Client: My target is a 5'-deoxynucleotidase from Thermoproteaceae. The site mixes greasy side chains with charges and exposed backbone. How does a minibinder cover the former without leaving polar groups stripped of water and unpaired?

Target: MNDVIAVADTLCKTPRVGWLQRGVSEAESVCAHVLLTTLLAGEIAAHLNAEGVEVDIAKVLAVAAVHDLAESVLGHPGREVRDKIRWEEAEEEVFKREFPHLAELFRWYRYETNLVGRIVSFADKLATLIRACRYKKLGYDTDDLIKNLYRKLAKYDDLAHILDIYVARYCQGVTL

Starting binder: GYEEDVRDLIDYVRLVVKHQPADILRGNVKNLAYAVRKYPLAAKLADEFSRVANEVIDEYLAAQ

Consultant: We can weigh that mutation by mutation. All structures and binding changes here are computed, not measured.

Client: Quick check on binder Gly27 to Tyr with Ala35 to Leu: predicted gain, loss, or wash?

Consultant: A wash. Both helix 2 residues start out only grazing the target. Tyr27 now rests against target Val73, and Leu35 against target Leu74 and Ala90, but the added contact brings no evident benefit.

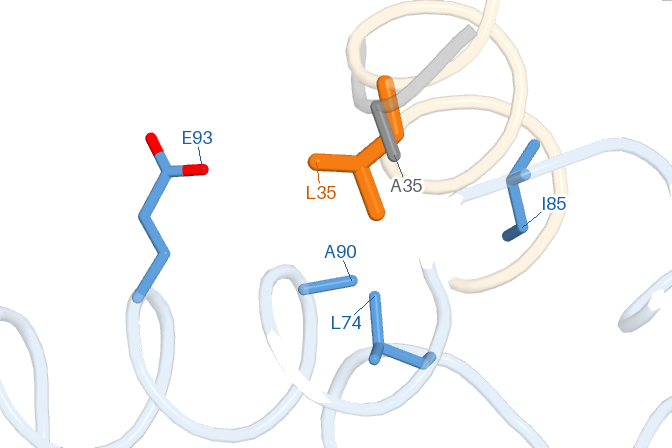
Binder Ala35 to Leu, old side chain gray and new orange, with target Leu74, Ile85, Ala90 and Glu93 in blue. In every panel, a dashed line is a polar contact in that particular model; a bond that most other predictions lack is treated as absent in the text.

Client: Is the Tyr12 to Phe candidate predicted to bind worse than the start?

Consultant: No, it is equivalent. Either ring on helix 1 meets target Val17, Pro77 and Val81, suggesting that the hydroxyl adds little.

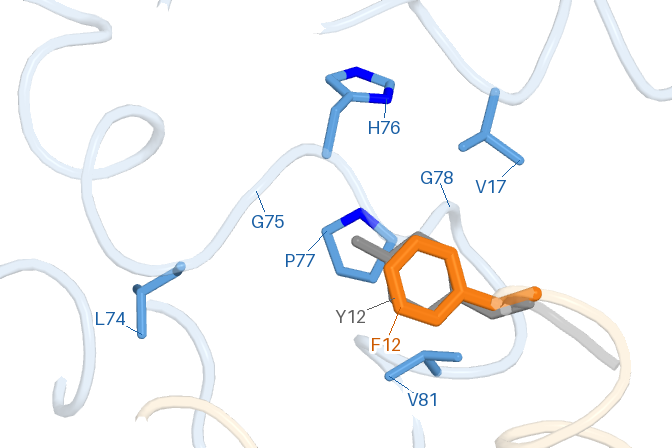
Binder Tyr12 to Phe near target Val17, Pro77 and Val81.

Client: Say we put Ala35 to Leu into the binder alone. What is the forecast?

Consultant: No real change. Leucine again reaches target Leu74 and Ala90, and binder Asn31 gains a hydrogen bond to the backbone of target Val73. There seems to be room for leucine, but no need for it.

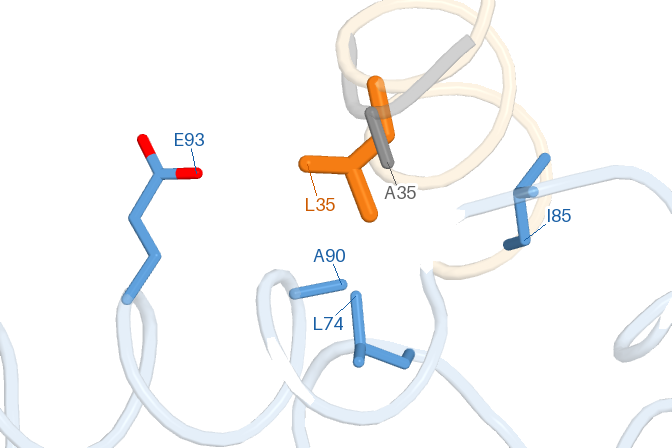
Binder Ala35 to Leu beside target Leu74, Ile85 and Ala90.

Client: In deciding what to keep, should I expect weaker binding from Gln20 to Asn with Ile24 to Val?

Consultant: Yes, weaker than the start is the prediction. The binder's loop residue Gln20 hydrogen-bonds to target Thr14 and touches Pro15, while its Ile24, on helix 2, lies against target Thr10 and Lys13. Both replacements are a carbon shorter and hardly reach. That may explain the loss, though this pair cannot apportion blame.

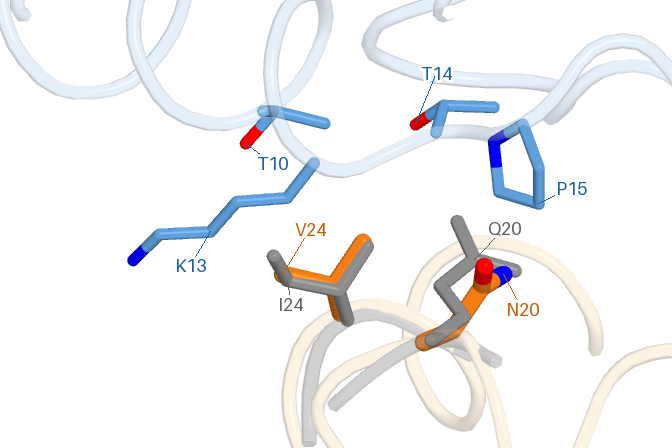
Binder Gln20 to Asn and Ile24 to Val, with target Thr10, Lys13, Thr14 and Pro15.

Client: Consider binder Leu32 to Pro. Does it raise, lower, or preserve predicted binding?

Consultant: It lowers it sharply. Leu32 sits against target Leu74 and Pro77, whereas the proline candidate has no reliable placement. Proline lacks a backbone NH, so it probably disrupts helix 2 besides removing hydrophobic contact.

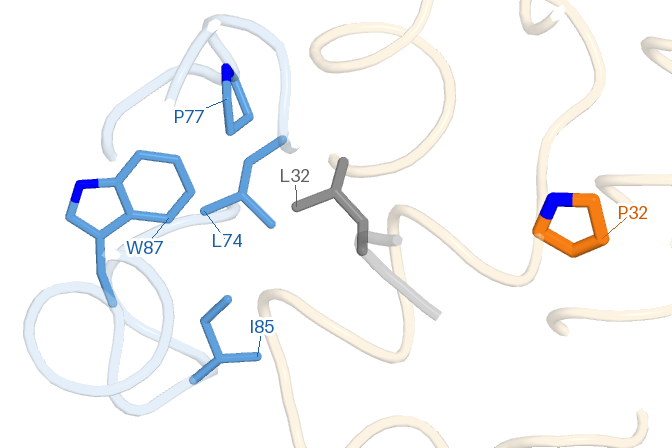
Binder Leu32 to Pro, laid onto the earlier pose, near target Leu74 and Pro77.

Client: A quick check on binder Leu9 to Phe: gain, loss, or wash?

Consultant: A predicted gain. Leucine on helix 1 touches target Val81, and phenylalanine extends that contact to target Lys84. The broader ring plausibly covers the hydrocarbon stretch of this lysine, whose charge pairs with binder Asp5 and Asp8. This candidate becomes the current lead.

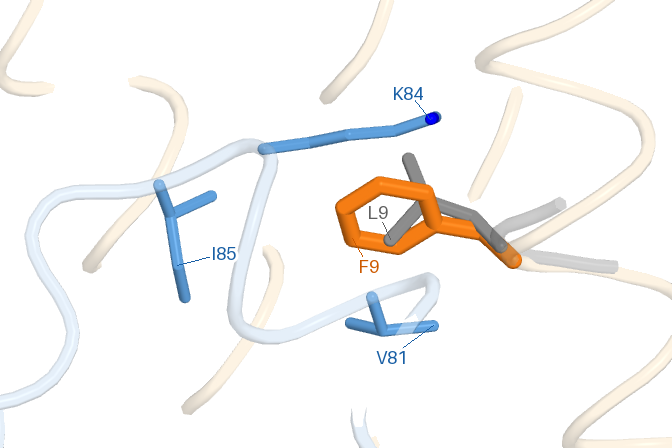
Binder Leu9 to Phe beside target Val81, Lys84 and Ile85.

Client: Is Gln20 to Asp expected to bind worse than the current lead?

Consultant: Yes, far worse. Glutamine reaches target Thr14 and Pro15, but no trustworthy arrangement emerges with aspartate. Its side chain is shorter, charged and unable to donate a hydrogen bond, any of which could matter.

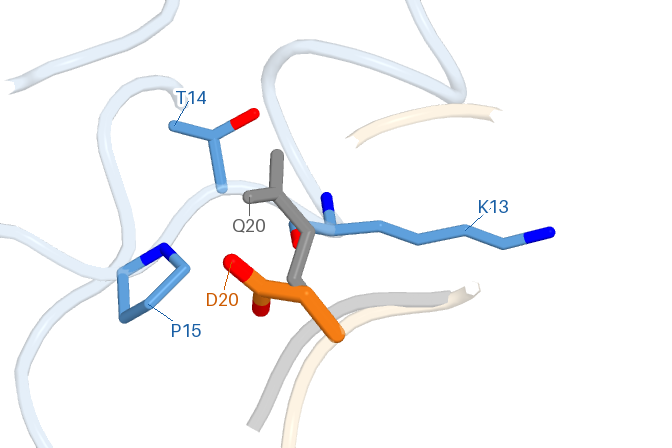
Binder Gln20 to Asp, laid onto the earlier pose, near target Lys13, Thr14 and Pro15.

Client: Say we build Leu15 to Phe and Leu32 to Arg into the binder. Gain, loss, or no real change?

Consultant: A large predicted loss. In the lead, Leu15 on helix 1 meets target Leu20 and Gln21, and binder Leu32 meets target Pro77. The new contacts are too uncertain to describe. Burying arginine's charge could be costly, but the larger ring might also crowd its neighbours.

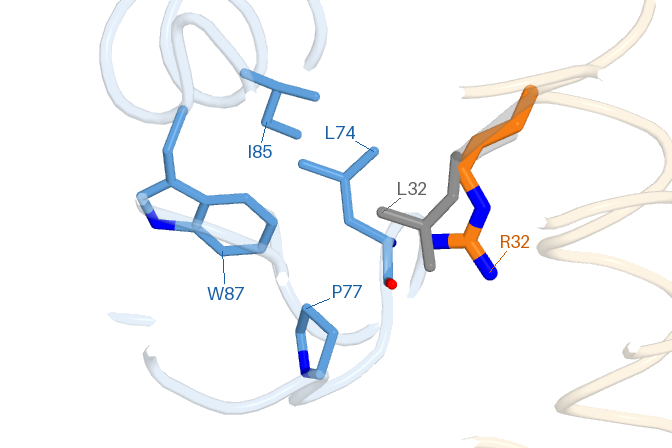
Binder Leu32 to Arg, laid onto the earlier pose, near target Leu74, Pro77, Ile85 and Trp87.

Client: For my shortlist, should the Ile24 to Glu candidate bind worse than the lead?

Consultant: No, it is predicted to be about the same. Glutamate keeps contact with target Thr10 and Lys13 and forms a salt bridge to that lysine, while binder Gln20 loses its hydrogen bond to target Thr14. The effects may cancel.

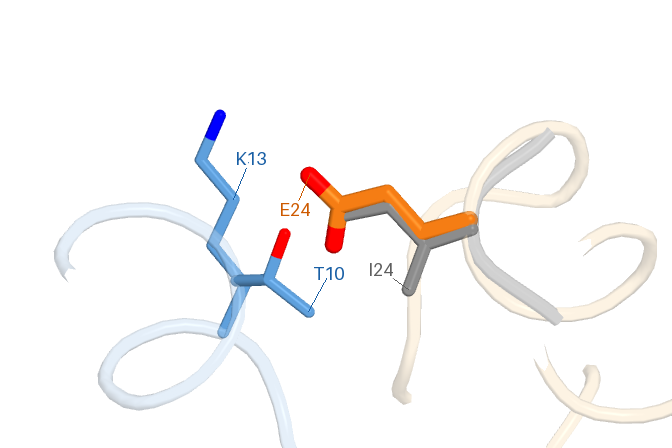
Binder Ile24 to Glu with target Thr10 and Lys13.

Client: Consider binder Ile24 to Val alone. Does modelled binding rise, fall, or hold?

Consultant: It holds. Valine leaves target Lys13 and only brushes Thr10, and binder Gln20 touches target Thr14 without its hydrogen bond. This hints that Asn20 drives the earlier paired loss, although that candidate lacks Phe9.

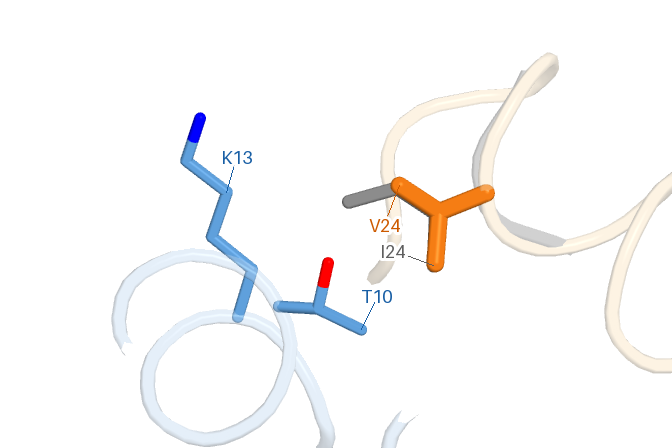
Binder Ile24 to Val with target Thr10 and Lys13.

Client: Sanity check on binder Val6 to Leu with Asn28 to His: gain, loss, or wash?

Consultant: A computed gain, and both join Phe9 in the current lead. Asn28, on helix 2, hydrogen-bonds to the backbone of target Val73 and touches Leu74 and Gly75. Histidine bonds instead to the backbone of target Ser72 and spans Thr14, Val73, Leu74 and Gly75. Binder Gln20 also gains a bond to the backbone of target Lys13. Position 6 makes no lasting target contact either way, but could affect helix 1, so neither mutation earns sole credit.

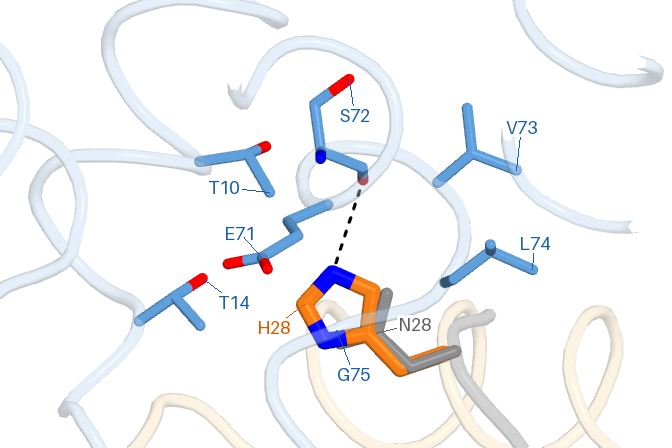
Binder Asn28 to His among target Thr14, Ser72, Val73, Leu74 and Gly75.

Client: Is His28 to Gln predicted to bind worse than this lead?

Consultant: No, it is equivalent. Glutamine keeps target Leu74 and Gly75 and trades the Ser72 bond for one to Thr14. Binder Gln20 loses its hydrogen bonds, and binder Leu32 parts from target Leu74. Apparently more than one polar arrangement serves here. His28 stays.

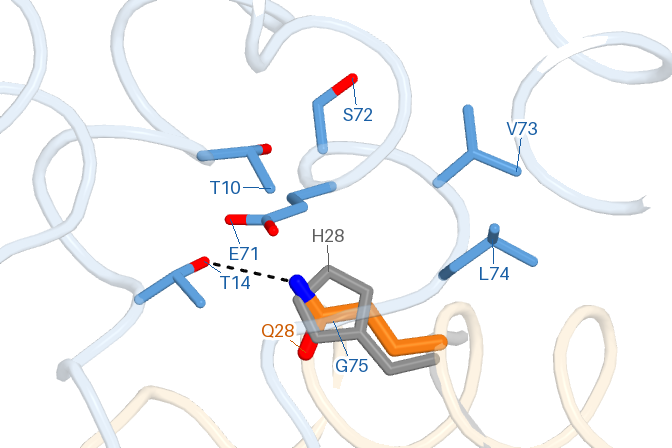
Binder His28 to Gln among target Thr14, Ser72, Leu74 and Gly75.

Client: Say we introduce His19 to Tyr in the binder's loop. Any change in expected binding?

Consultant: No real change. Both rings lie against target Leu20 and Ser25. The hydrogen bond to that serine's backbone goes, while binder Tyr39 gains one to the backbone of target Arg86.

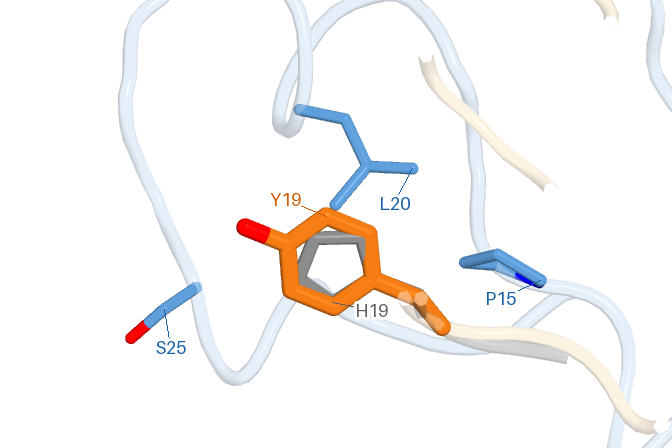
Binder His19 to Tyr near target Pro15, Leu20 and Ser25.

Client: As I sort candidates, should binder Leu41 to Gly bind worse than the lead?

Consultant: No, it is predicted to bind far better, and it is carried forward. Neither residue at this loop position steadily touches the target. Nearby, binder Tyr39 gains contact with target Ile85 and a bond to the Arg86 backbone, while binder Gln20 loses its bond to target Thr14. Glycine's backbone freedom may help seat the loop, but the contacts alone do not explain so large a gain.

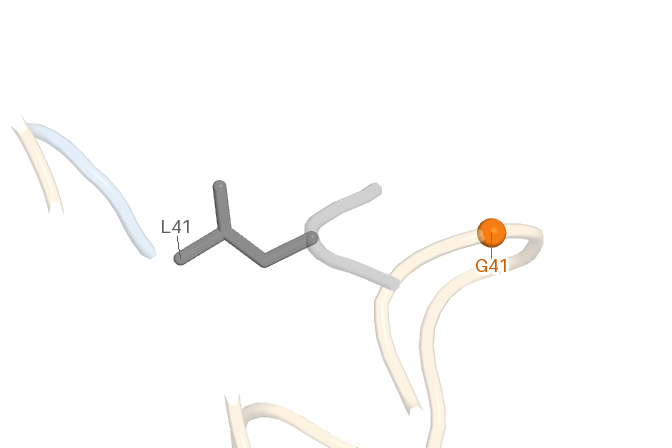
Binder Leu41 to Gly, with the old binder laid onto the new pose and no target residue close enough to draw.

Client: Consider binder Lys18 to Pro. Does it raise, lower, or preserve predicted binding?

Consultant: It preserves it. Neither residue has a steady target partner, though binder Val16 now meets target Pro15 and binder Gln20 regains its bond to target Thr14. This loop presumably accommodates proline more easily than a helix would.

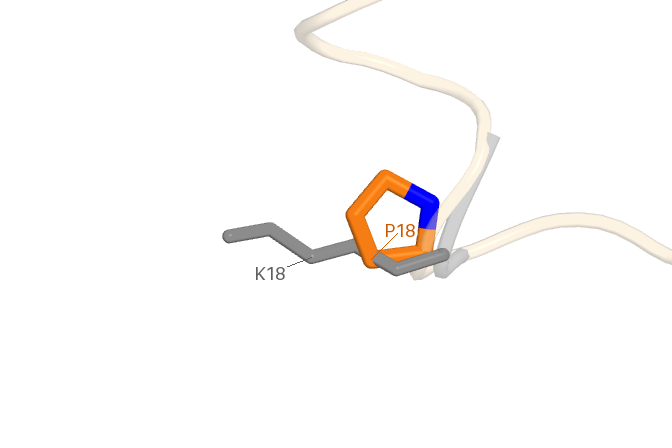
Binder Lys18 to Pro, with no target residue close enough to draw.

Client: Quick check on binder Glu48 to Asp: gain, loss, or wash?

Consultant: A predicted wash. This helix 3 position keeps its charge and stays off the interface. The bond from binder Gln20 to target Thr14 returns here too, again without evident benefit.

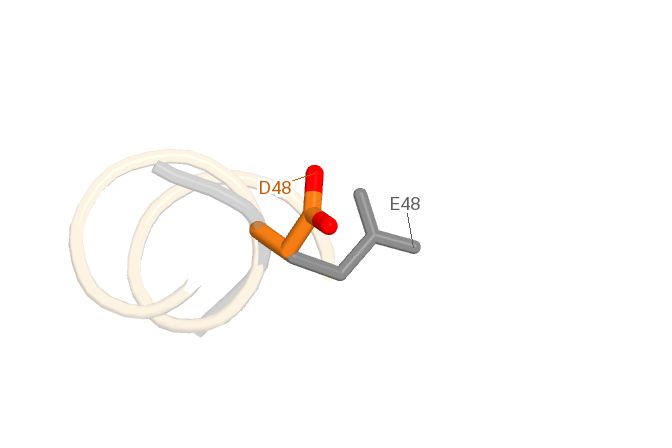
Binder Glu48 to Asp, with no target residue in drawing range.

Client: Is Asn31 to Val with Ala35 to Arg expected to bind worse than the lead?

Consultant: Yes, far worse. Valine keeps asparagine's contact with target Val73, and arginine presses on target Ala90, which alanine only skims. However, binder His28 loses target Thr14, and binder Leu32 loses target Leu74. Arginine's bulk and charge, or valine's poorer fit in helices, might shift helix 2, but the two cannot be separated.

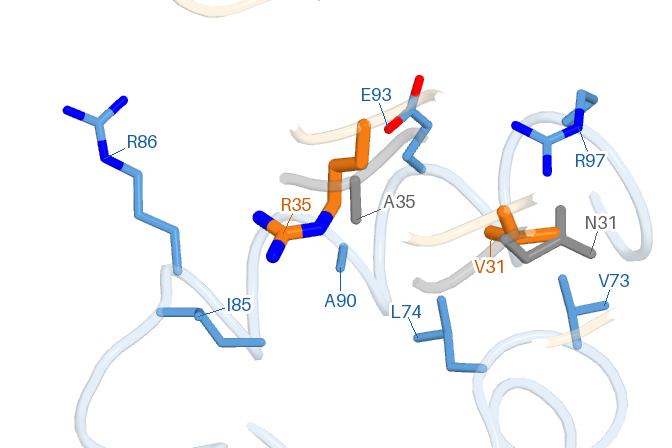
Binder Asn31 to Val and Ala35 to Arg near target Val73, Leu74, Ala90 and Arg97.

Client: Which candidate comes out best overall?

Consultant: The one carrying Val6 to Leu, Leu9 to Phe, Asn28 to His and Leu41 to Gly. It is predicted to bind far better than the start, with a confidently modelled interface.

Its sequence: GYEEDLRDFIDYVRLVVKHQPADILRGHVKNLAYAVRKYPGAAKLADEFSRVANEVIDEYLAAQ

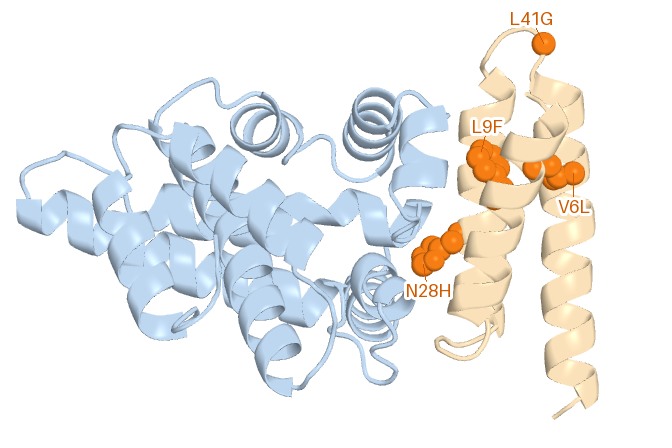
The final complex, target pale blue and binder pale orange, with side chains that differ from the start as orange spheres.

Client: So what does this target want from a binder?

Consultant: The predictions favor a hydrophobic centre: binder Phe9 against target Val81 and Lys84, an aromatic ring at binder position 12 over target Val17 and Pro77, binder Leu15 on target Leu20, and binder Leu32 on target Leu74 and Pro77. Around it, binder Asp5 and Asp8 pair with target Lys84, and binder Lys38 with target Glu93. The binder's Gln20, His28 and Tyr39 hydrogen-bond to exposed target backbone, with glutamine an acceptable substitute at 28.

Within the binder, they also favor glycine at 41, while Leu6 is supported only alongside the change at 28. Positions 19 and 24 allow some variety. Avoid aspartate at 20 and proline at 32, along with the pairings of Asn20 with Val24, Phe15 with Arg32, and Val31 with Arg35.